The target is a DUF6950 domain-containing protein from Paracoccus, possibly a single domain of it. The binder is a 117-residue nanobody, numbered sequentially along its chain rather than by an antibody scheme.

Target sequence: MADRLGAFVEATASRPWDWATDNCTFWVADWALMRWGADFAARYRDRCRSEADAAALTAGGLVALVEPEIALPRKDAPAEGDIGVIEFRGRQVSAIWSGSHWLIRTPRGVAMVRARAIAIWGD

Starting nanobody: QVQLQESGGGLVEAGGSLRLSCLGSGLISDLLLMGWFRQAPGKEREFVASIPTFSDWTNYADSVKGRFTISRDNAKNTVYLQMSSLKPEDTAVYYCAGYRGGGGWVWGQGTQVTVSS

Backbone model:
């Protein structure tokens, strides 16, 4: 698990931030696609090309947006490689659990954060 | 840019076997994921199987589990789909696909598989 997650981070960390392709939610969706074979962001990828588009899509809350598309069980505690939505700096952010921290994609790269999980999914 | 070329399609009797190959013109190891999809006449393209570049986490559609196997040979820059116990409902054009990330897919031209009863 750790080697595979590390490889994913290395393969994706140098890609420039892009609201249409490489943002916090679409980055986590790429991981879920690789691990579980389903892209929970598929129906949204062509509807988001800017920060304003992202704000409009998430206006009702990020969990409300993504949960209907995620076929994985909801969990109370994360295992390594599980996905979630965390509360970070007053915002809901998609993240991957590293085993000790949440990993998030930011405009500057991938950050490790400690944060309250609002929702967690995994197998 | 990676370009993908399928081969190995053809006519096969029900219960038979066939191996599809997907050769990349650029390194397929630069992609995050390789996969196979299929499209029967009048139907939507459907997922068949996938294999990530960084792991052996293979995923399969329920309709092919236990009958099909996806594999990768990085030295030959090739992904395979071994199909066994073929059924007439497996008849379709099979597409190799590569995933660049961020919703970006690269598609091959497709290869016809026809399973006769």
């Amino acid at each position: 698990m750790a080697d595979r997650l590390g490889a994913f981070v290395e393969a994706t960390a140098s890609r420039p931030w892009d609201w249409a392709t490489d943002n916090c939610t679409f980055w986590v969706a790429d991981w879920a696609l690789m691990r579980w074979g389903a892209d929970f962001a598929a129906r949204y990828r062509d509807r988001c090309r800017s920060e304003a588009d992202a704000a409009a899509l998430t206006a009702g809350g990020l969990v409300a947006l993504v949960e209907p598309e995620i076929a994985l069980p909801r969990k109370d505690a994360p295992a390594e490689g599980d996905i979630g939505v965390i509360e970070f700096r007053g915002r809901q952010v998609s993240a991957i659990w590293s085993g000790s921290h949440w990993l998030i994609r930011t405009p500057r790269g991938v950050a490790m954060v400690r944060a309250r999980a609002i929702a967690i999914w995994g197998d | 840019q990676v370009q993908l070329q399928e081969s190995g399609g053809g006519l096969v009797e029900a219960g038979g076997s066939l191996r599809l190959s997907c050769l990349g013109s650029g390194l397929i190891s630069d992609l995050l994921l390789m996969g196979w999809f299929r499209q029967a006449p009048g139907k939507e393209r459907e997922f068949v199987a996938s294999i990530p570049t960084f792991s052996d986490w293979t995923n399969y559609a329920d309709s092919v589990k236990g009958r099909f196997t996806i594999s990768r040979d990085n030295a030959k820059n090739t992904v395979y789909l071994q199909m066994s116990s073929l059924k007439p409902e497996d008849t379709a054009v099979y597409y190799c696909a590569g995933y660049r990330g961020g919703g970006g897919w690269v598609w091959g031209q497709g290869t016809q598989v026809t399973v006769s009863s």

The site is largely helical. Target Ala7, Ala11, Trp31, Leu33 and Met34 offer nonpolar surface, bordered by the charges of Arg4, Arg15, Asp30, Arg35 and Arg45. The nanobody's CDR1 and CDR2 loops cover the nonpolar part, while CDR3 hydrogen bonds to target Arg15, Asp30 and Arg45.

All structures and effects here come from computation, not experiment. Each candidate is built on the baseline, the best design so far, and compared with it.

Candidate 1 combines L33F in CDR1 with R100L in CDR3, and predicted affinity decreases sharply. In the baseline, binder Leu33 rests against the target's own Leu33, and the backbone of binder Arg100 hydrogen bonds to target Arg15. The candidate yields no reliable model of the complex, so neither edit can be singled out.

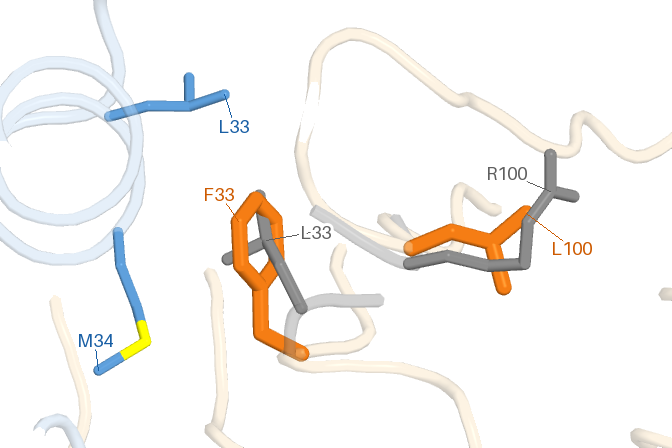
L33F and R100L with target Leu33 and Met34; in the close-ups, old side chains are gray, new ones orange and target residues blue. In every panel, a dashed line is a polar contact in that particular model; the description keeps to bonds found in a majority of the models.

Candidate 2, with F54I in CDR2 and G103S in CDR3, is far inferior by the score. Binder Phe54 covers target Ala7, Ala11 and Met34, while Gly103 only grazes target Asp30 and Arg45. No trustworthy pose emerges. Isoleucine may be a poor substitute for a broad ring, though the added serine could also be responsible.

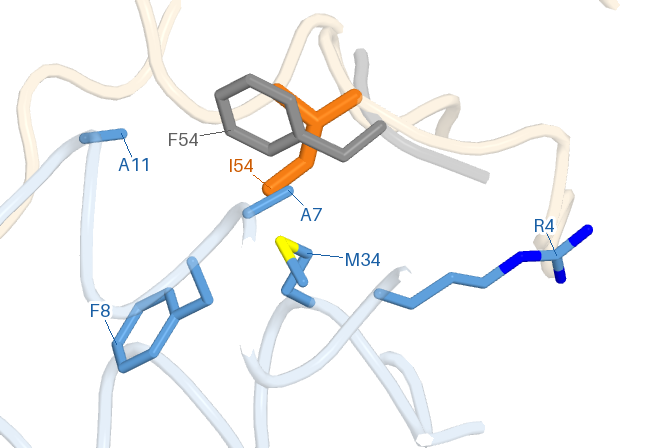
F54I with target Arg4, Ala7, Phe8, Ala11 and Met34.

Candidate 3 makes two CDR2 edits, S55A and W57D, and is predicted to weaken binding greatly. Binder Ser55 touches target Arg4, and Trp57 spreads across target Met1, Arg4, Trp31 and Arg35. The new complex cannot be modelled with confidence. Aspartate complements arginine in charge, but probably cannot replace so much packing surface.

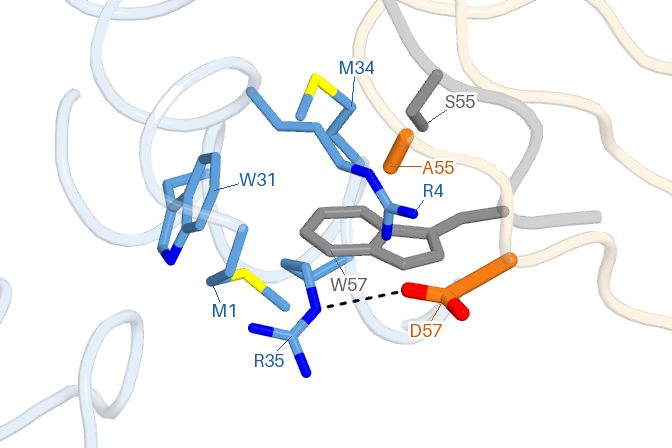
W57D and S55A with target Met1, Arg4, Trp31, Met34 and Arg35.

Candidate 4 pairs D30S in CDR1 with R100L in CDR3 and is predicted to be advantageous. Binder position 30 has no stable target contact before or after, and Leu100 keeps the backbone hydrogen bond to target Arg15. The contacts do not explain the gain, although removing a positive charge near that arginine might help. Both edits enter the baseline.

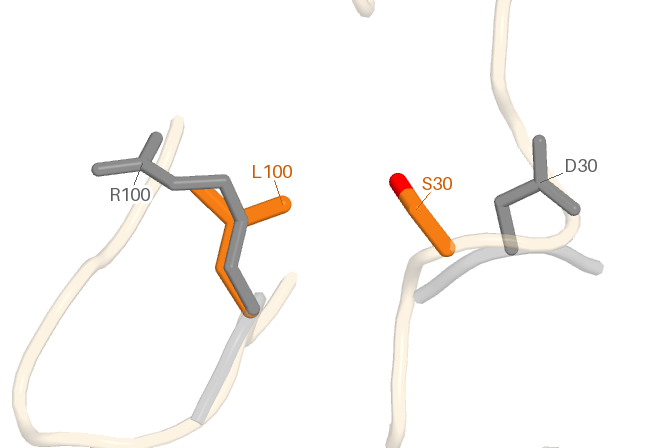
R100L and D30S, with no target residue near enough to be drawn.

Candidate 5 introduces G104R and W105Y in CDR3, and predicted affinity increases. Binder Gly104 has no lasting contact, whereas Arg104 lies against target Thr21 and forms a salt bridge with Asp22, despite approaching the like charge of Arg15. Tyr105, like the tryptophan, just brushes target Leu33. The salt bridge is the likeliest benefit, though it is not tested alone. Both edits are carried forward.

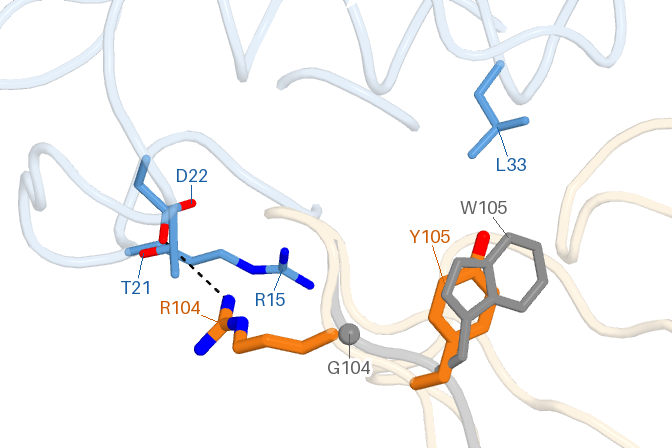
G104R and W105Y with target Arg15, Thr21, Asp22 and Leu33.

Candidate 6 carries L32I in CDR1 and S55D in CDR2, a pair predicted to be very damaging. Binder Leu32 sits against target Thr12, Asp30 and Met34, but Ile32 only skims Phe8 and Ala11. Binder Asp55 adds a salt bridge to target Arg4, and Asn59 gains hydrogen bonds to the backbone of target Met34 and Arg35. These polar gains apparently cannot offset the poorer fit of isoleucine, which branches closer to the backbone.

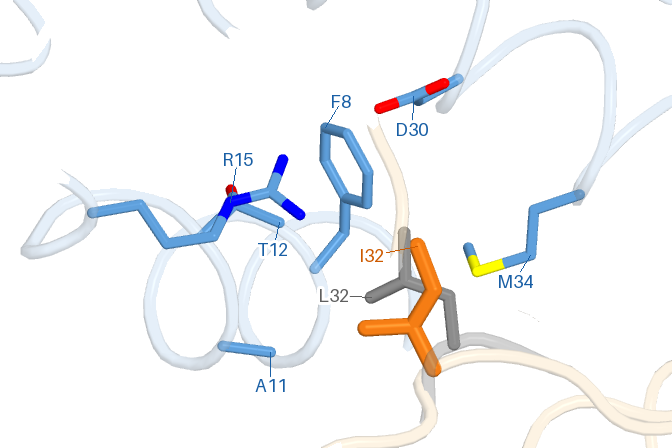
L32I with target Phe8, Ala11, Thr12, Arg15, Asp30 and Met34.

With P52F and W57D in CDR2, candidate 7 scores far below the baseline. Binder Pro52 normally lies on target Met34, and Trp57 on the patch around target Trp31. No dependable pose is found. Phenylalanine may crowd position 52, but both candidates with Asp57 lack a pose, which also casts suspicion on losing the tryptophan.

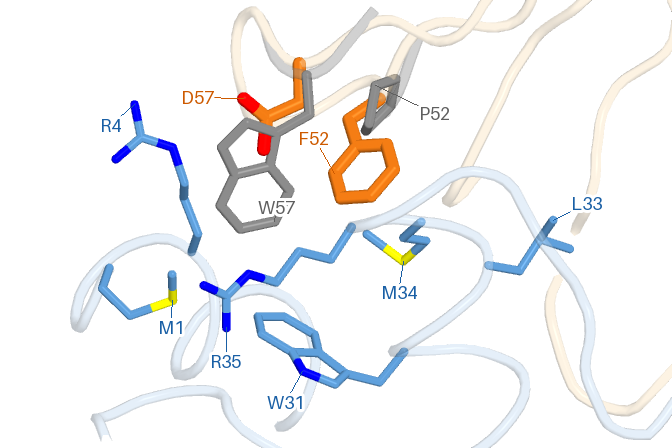
W57D and P52F, laid onto the baseline's pose, with target Met1, Arg4, Trp31, Leu33, Met34 and Arg35.

Candidate 8 has L33V in CDR1 and F54N in CDR2, and modelled affinity falls steeply. Binder Val33 retains the leucine's contacts with target Leu33 and Met34. Asn54, however, leaves the surface of target Ala7, Phe8 and Met34 that Phe54 covers, and hardly reaches Arg4. Binder Trp57 gains contact with target Met34 as Leu32 loses it. Putting a small polar group in place of a ring on nonpolar surface is the more probable cost.

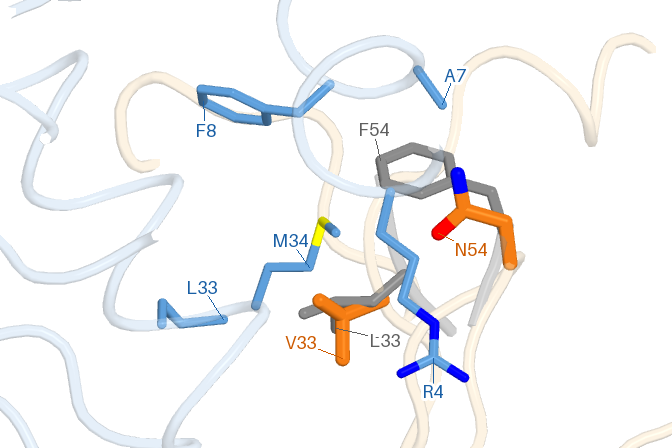
F54N and L33V with target Arg4, Ala7, Phe8, Leu33 and Met34.

Candidate 9 changes CDR3 by G101I and R104L and is predicted to bind much more weakly. Binder Gly101 scarcely meets target Arg15 and Asp30, while Ile101 presses against Arg15 and Thr21. Leu104 makes no persistent contact, so the salt bridge to target Asp22 disappears. That loss, or reduced loop flexibility, may outweigh the new packing.

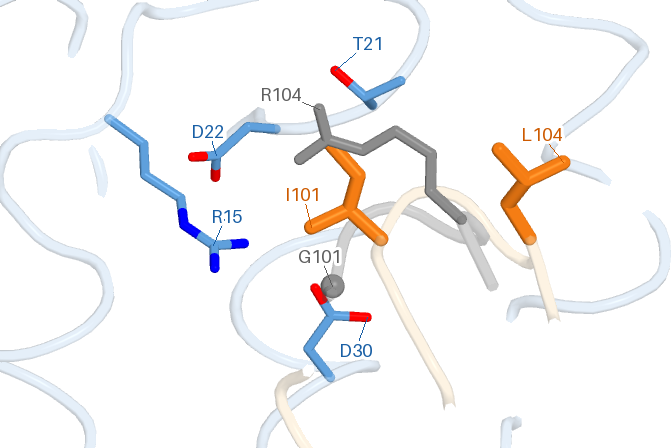
G101I and R104L with target Arg15, Thr21, Asp22 and Asp30.

For candidate 10, L33H in CDR1 and G102Q in CDR3, the predicted damage is large. Binder His33 loses target Met34 and keeps only marginal contact with target Leu33. Gln102 preserves the glycine's backbone hydrogen bond to target Asp30 and adds bonds to Asp22 and the Thr21 backbone. Binder Asn59 also bonds to the backbone of target Met34. Polar histidine plausibly suits the nonpolar patch poorly, and the extra bonds bring no rescue.

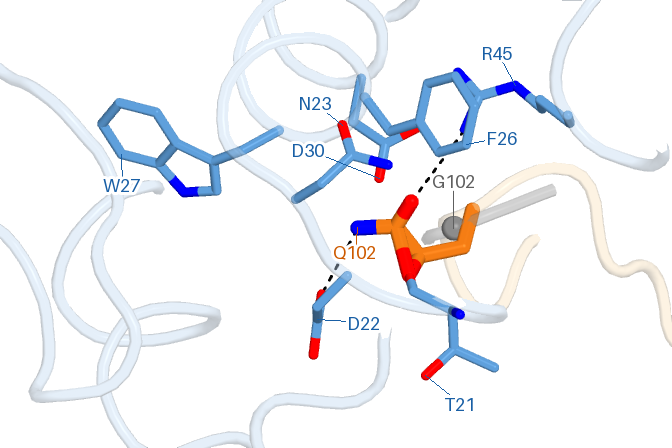
G102Q with target Thr21, Asp22, Asp30 and their neighbours.

Candidate 11 applies S55H and W57L to CDR2 and is heavily inferior by the score. Binder His55 contacts target Arg4 as the serine does. Leu57 gives up target Met1, Arg4 and Trp31 and only just reaches Arg35. This suggests that the position needs the breadth of tryptophan as well as its hydrophobicity.

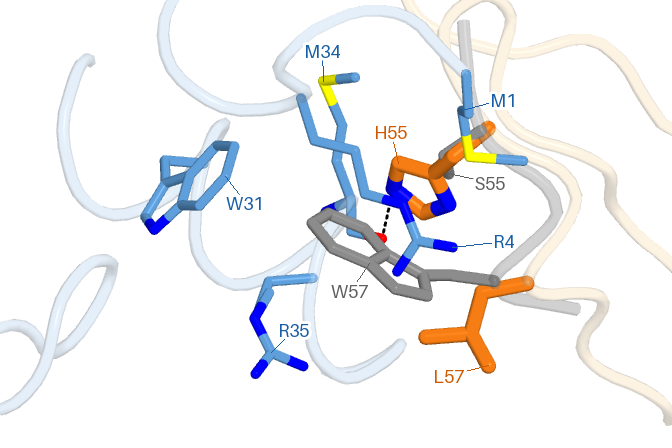
W57L and S55H with target Met1, Arg4, Trp31, Met34 and Arg35.

Candidate 12 restores two starting CDR3 residues through L100R and R104G, and predicted affinity decreases. The backbone bond from binder position 100 to target Arg15 survives, but Gly104 loses target Thr21 and Asp22. The result supports keeping Leu100 and Arg104 together without separating their contributions.

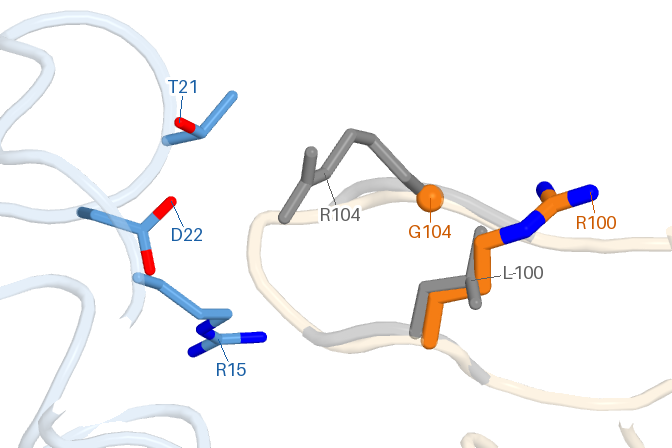
R104G and L100R with target Arg15, Thr21 and Asp22.

Candidate 13, with G102S and G103A in CDR3, is predicted to weaken binding severely. Binder Ser102 keeps the backbone bond to target Asp30 and adds hydrogen bonds to Asp22 and the Thr21 backbone. Ala103 stays at the fringe, near target Arg45. The contacts do not account for the drop. The loop may need backbone angles that glycine adopts most easily.

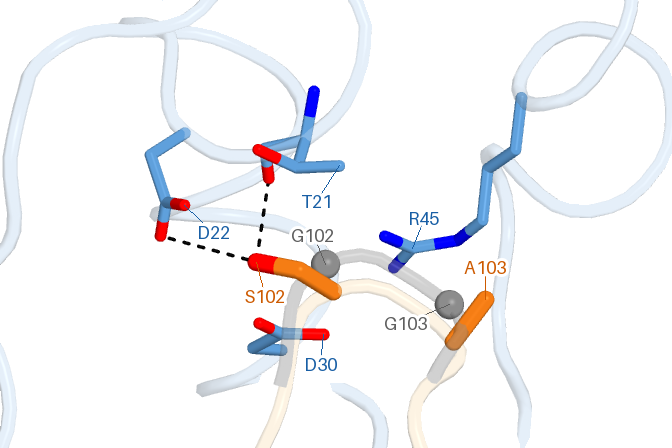
G102S and G103A with target Thr21, Asp22, Asp30 and Arg45.

Candidate 14 brings D56E to CDR2 and R104E to CDR3 and is inferior by the score. Binder Asp56 forms a salt bridge with target Arg4 that the longer Glu56 does not maintain. Glu104 now shares the charge of target Asp22 and merely grazes Thr21. Either lost salt bridge could explain the decline.

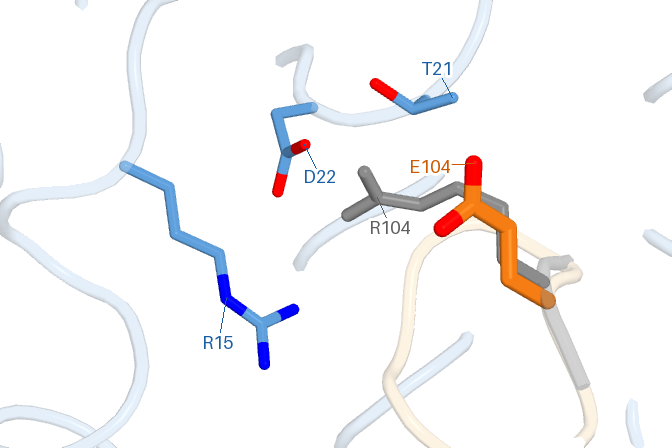
R104E with target Arg15, Thr21 and Asp22.

Candidate 15 joins N59I in CDR2 to G102R in CDR3, and expected affinity drops a long way. Binder Ile59 adds target Arg35 to the asparagine's contacts with Trp36 and Gly37. Arg102 keeps the backbone bond to target Asp30, gains a salt bridge to Asp22 and bonds to the Pro16 backbone, but comes close to Arg15. The two Leu33 residues, binder and target, lose contact. Charge repulsion or a disturbed fit could be the cost.

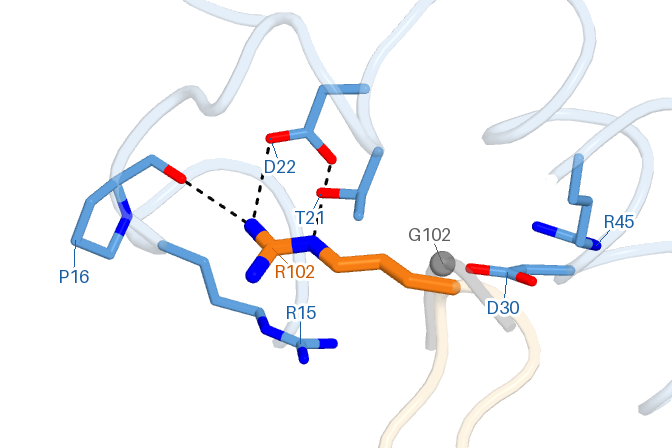
G102R with target Arg15, Pro16, Thr21, Asp22, Asp30 and Arg45.

Candidate 16 uses L33R in CDR1 and G103R in CDR3, edits predicted to be highly damaging. No convincing pose results. One arginine replaces a leucine lying on nonpolar target Leu33 and Met34, and the other replaces a glycine beside positively charged target Arg45. Both settings look unsuitable for a bulky cation.

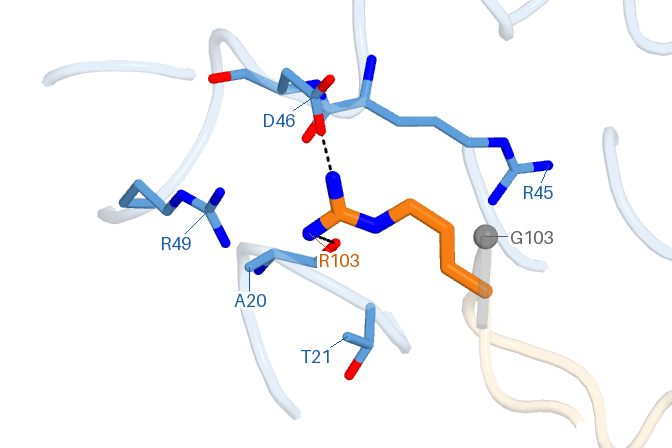
G103R with target Ala20, Thr21, Arg45, Asp46 and Arg49.

With L32W in CDR1 and G102Y in CDR3, candidate 17 shows a large fall in predicted affinity. Binder Leu32 fits against target Thr12, Asp30 and Met34, and Gly102 lies close enough to bond its backbone to target Asp30. The candidate's placement is too uncertain to interpret, but either ring may be too big for its space.

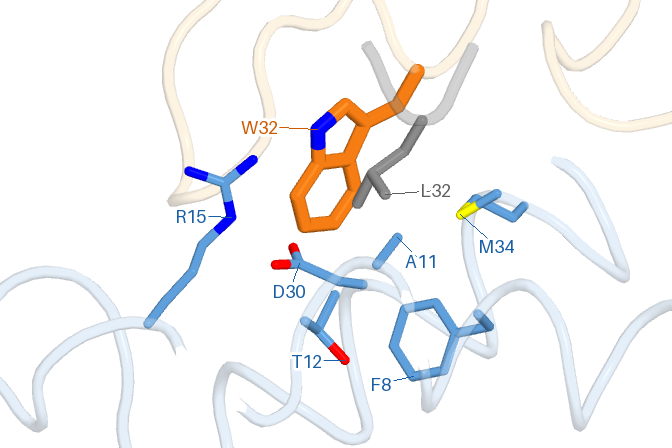
L32W with target Phe8, Ala11, Thr12, Arg15, Asp30 and Met34.

Candidate 18 alters CDR3 with G101M and G102S and is much inferior by the score. The two binder glycines run past target Arg15 and Asp30, and without them no credible complex is obtained. This again suggests that the stretch needs small, flexible residues.

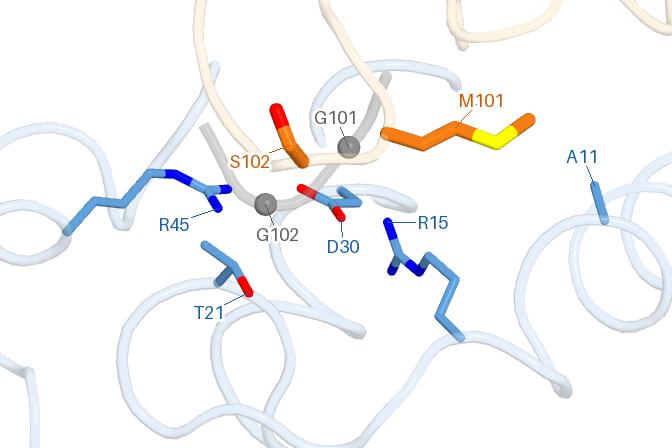
G101M and G102S with target Ala11, Arg15, Thr21, Asp30 and Arg45.

Candidate 19 combines L33F in CDR1 with P52A in CDR2 and is predicted to strengthen binding. Binder Phe33 covers target Leu33 and Met34 as the leucine does, and Ala52 stays on target Met34. Binder Leu32 trades target Thr12 and Met34 for Phe8, Trp57 picks up target Met34, and Asn59 bonds to that residue's backbone. L33F also appears in the unsuccessful candidate 1, so its value seems to depend on context. Alanine may make room for the ring, although the baseline has changed elsewhere too. Both edits are kept.

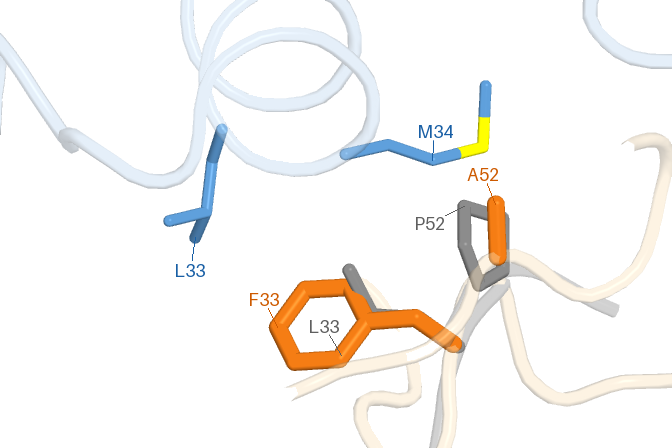
L33F and P52A with target Leu33 and Met34.

Candidate 19 is the best design overall, carrying D30S, L33F, P52A, R100L, G104R and W105Y. It is far superior to the start by the score, and its interface is predicted with confidence.

Final nanobody: QVQLQESGGGLVEAGGSLRLSCLGSGLISSLLFMGWFRQAPGKEREFVASIATFSDWTNYADSVKGRFTISRDNAKNTVYLQMSSLKPEDTAVYYCAGYLGGGRYVWGQGTQVTVSS

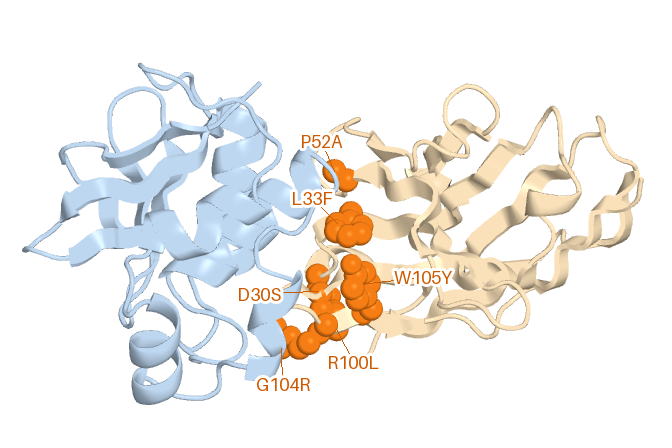
The whole final complex, with the target pale blue, the binder pale orange and side chains that differ from the start as orange spheres.

Because the edits come in pairs, preferences at single positions remain inferences. The predictions favor a nonpolar cluster around target Met34, made of binder Phe33, a small Ala52, and broad aromatic rings at 54 and 57. Phe54 covers target Ala7, Phe8 and Ala11, Trp57 spans the patch around target Trp31, and binder Leu32 fits beside target Phe8 and Asp30.

Around this cluster, they favor binder Asn59 bonding to the target backbone, Tyr99 and the Gly102 backbone bonding to target Asp30, and an uncharged Leu100 whose backbone holds target Arg15. Position 104 appears to want a long, positive side chain that reaches target Asp22.

They disfavor polar or charged residues at binder position 33, smaller side chains at 54 and 57, isoleucine or tryptophan at 32, and replacing the glycines at 101 to 103. Extra hydrogen bonds and salt bridges do not raise predicted affinity in candidates that also lose nonpolar packing or those glycines.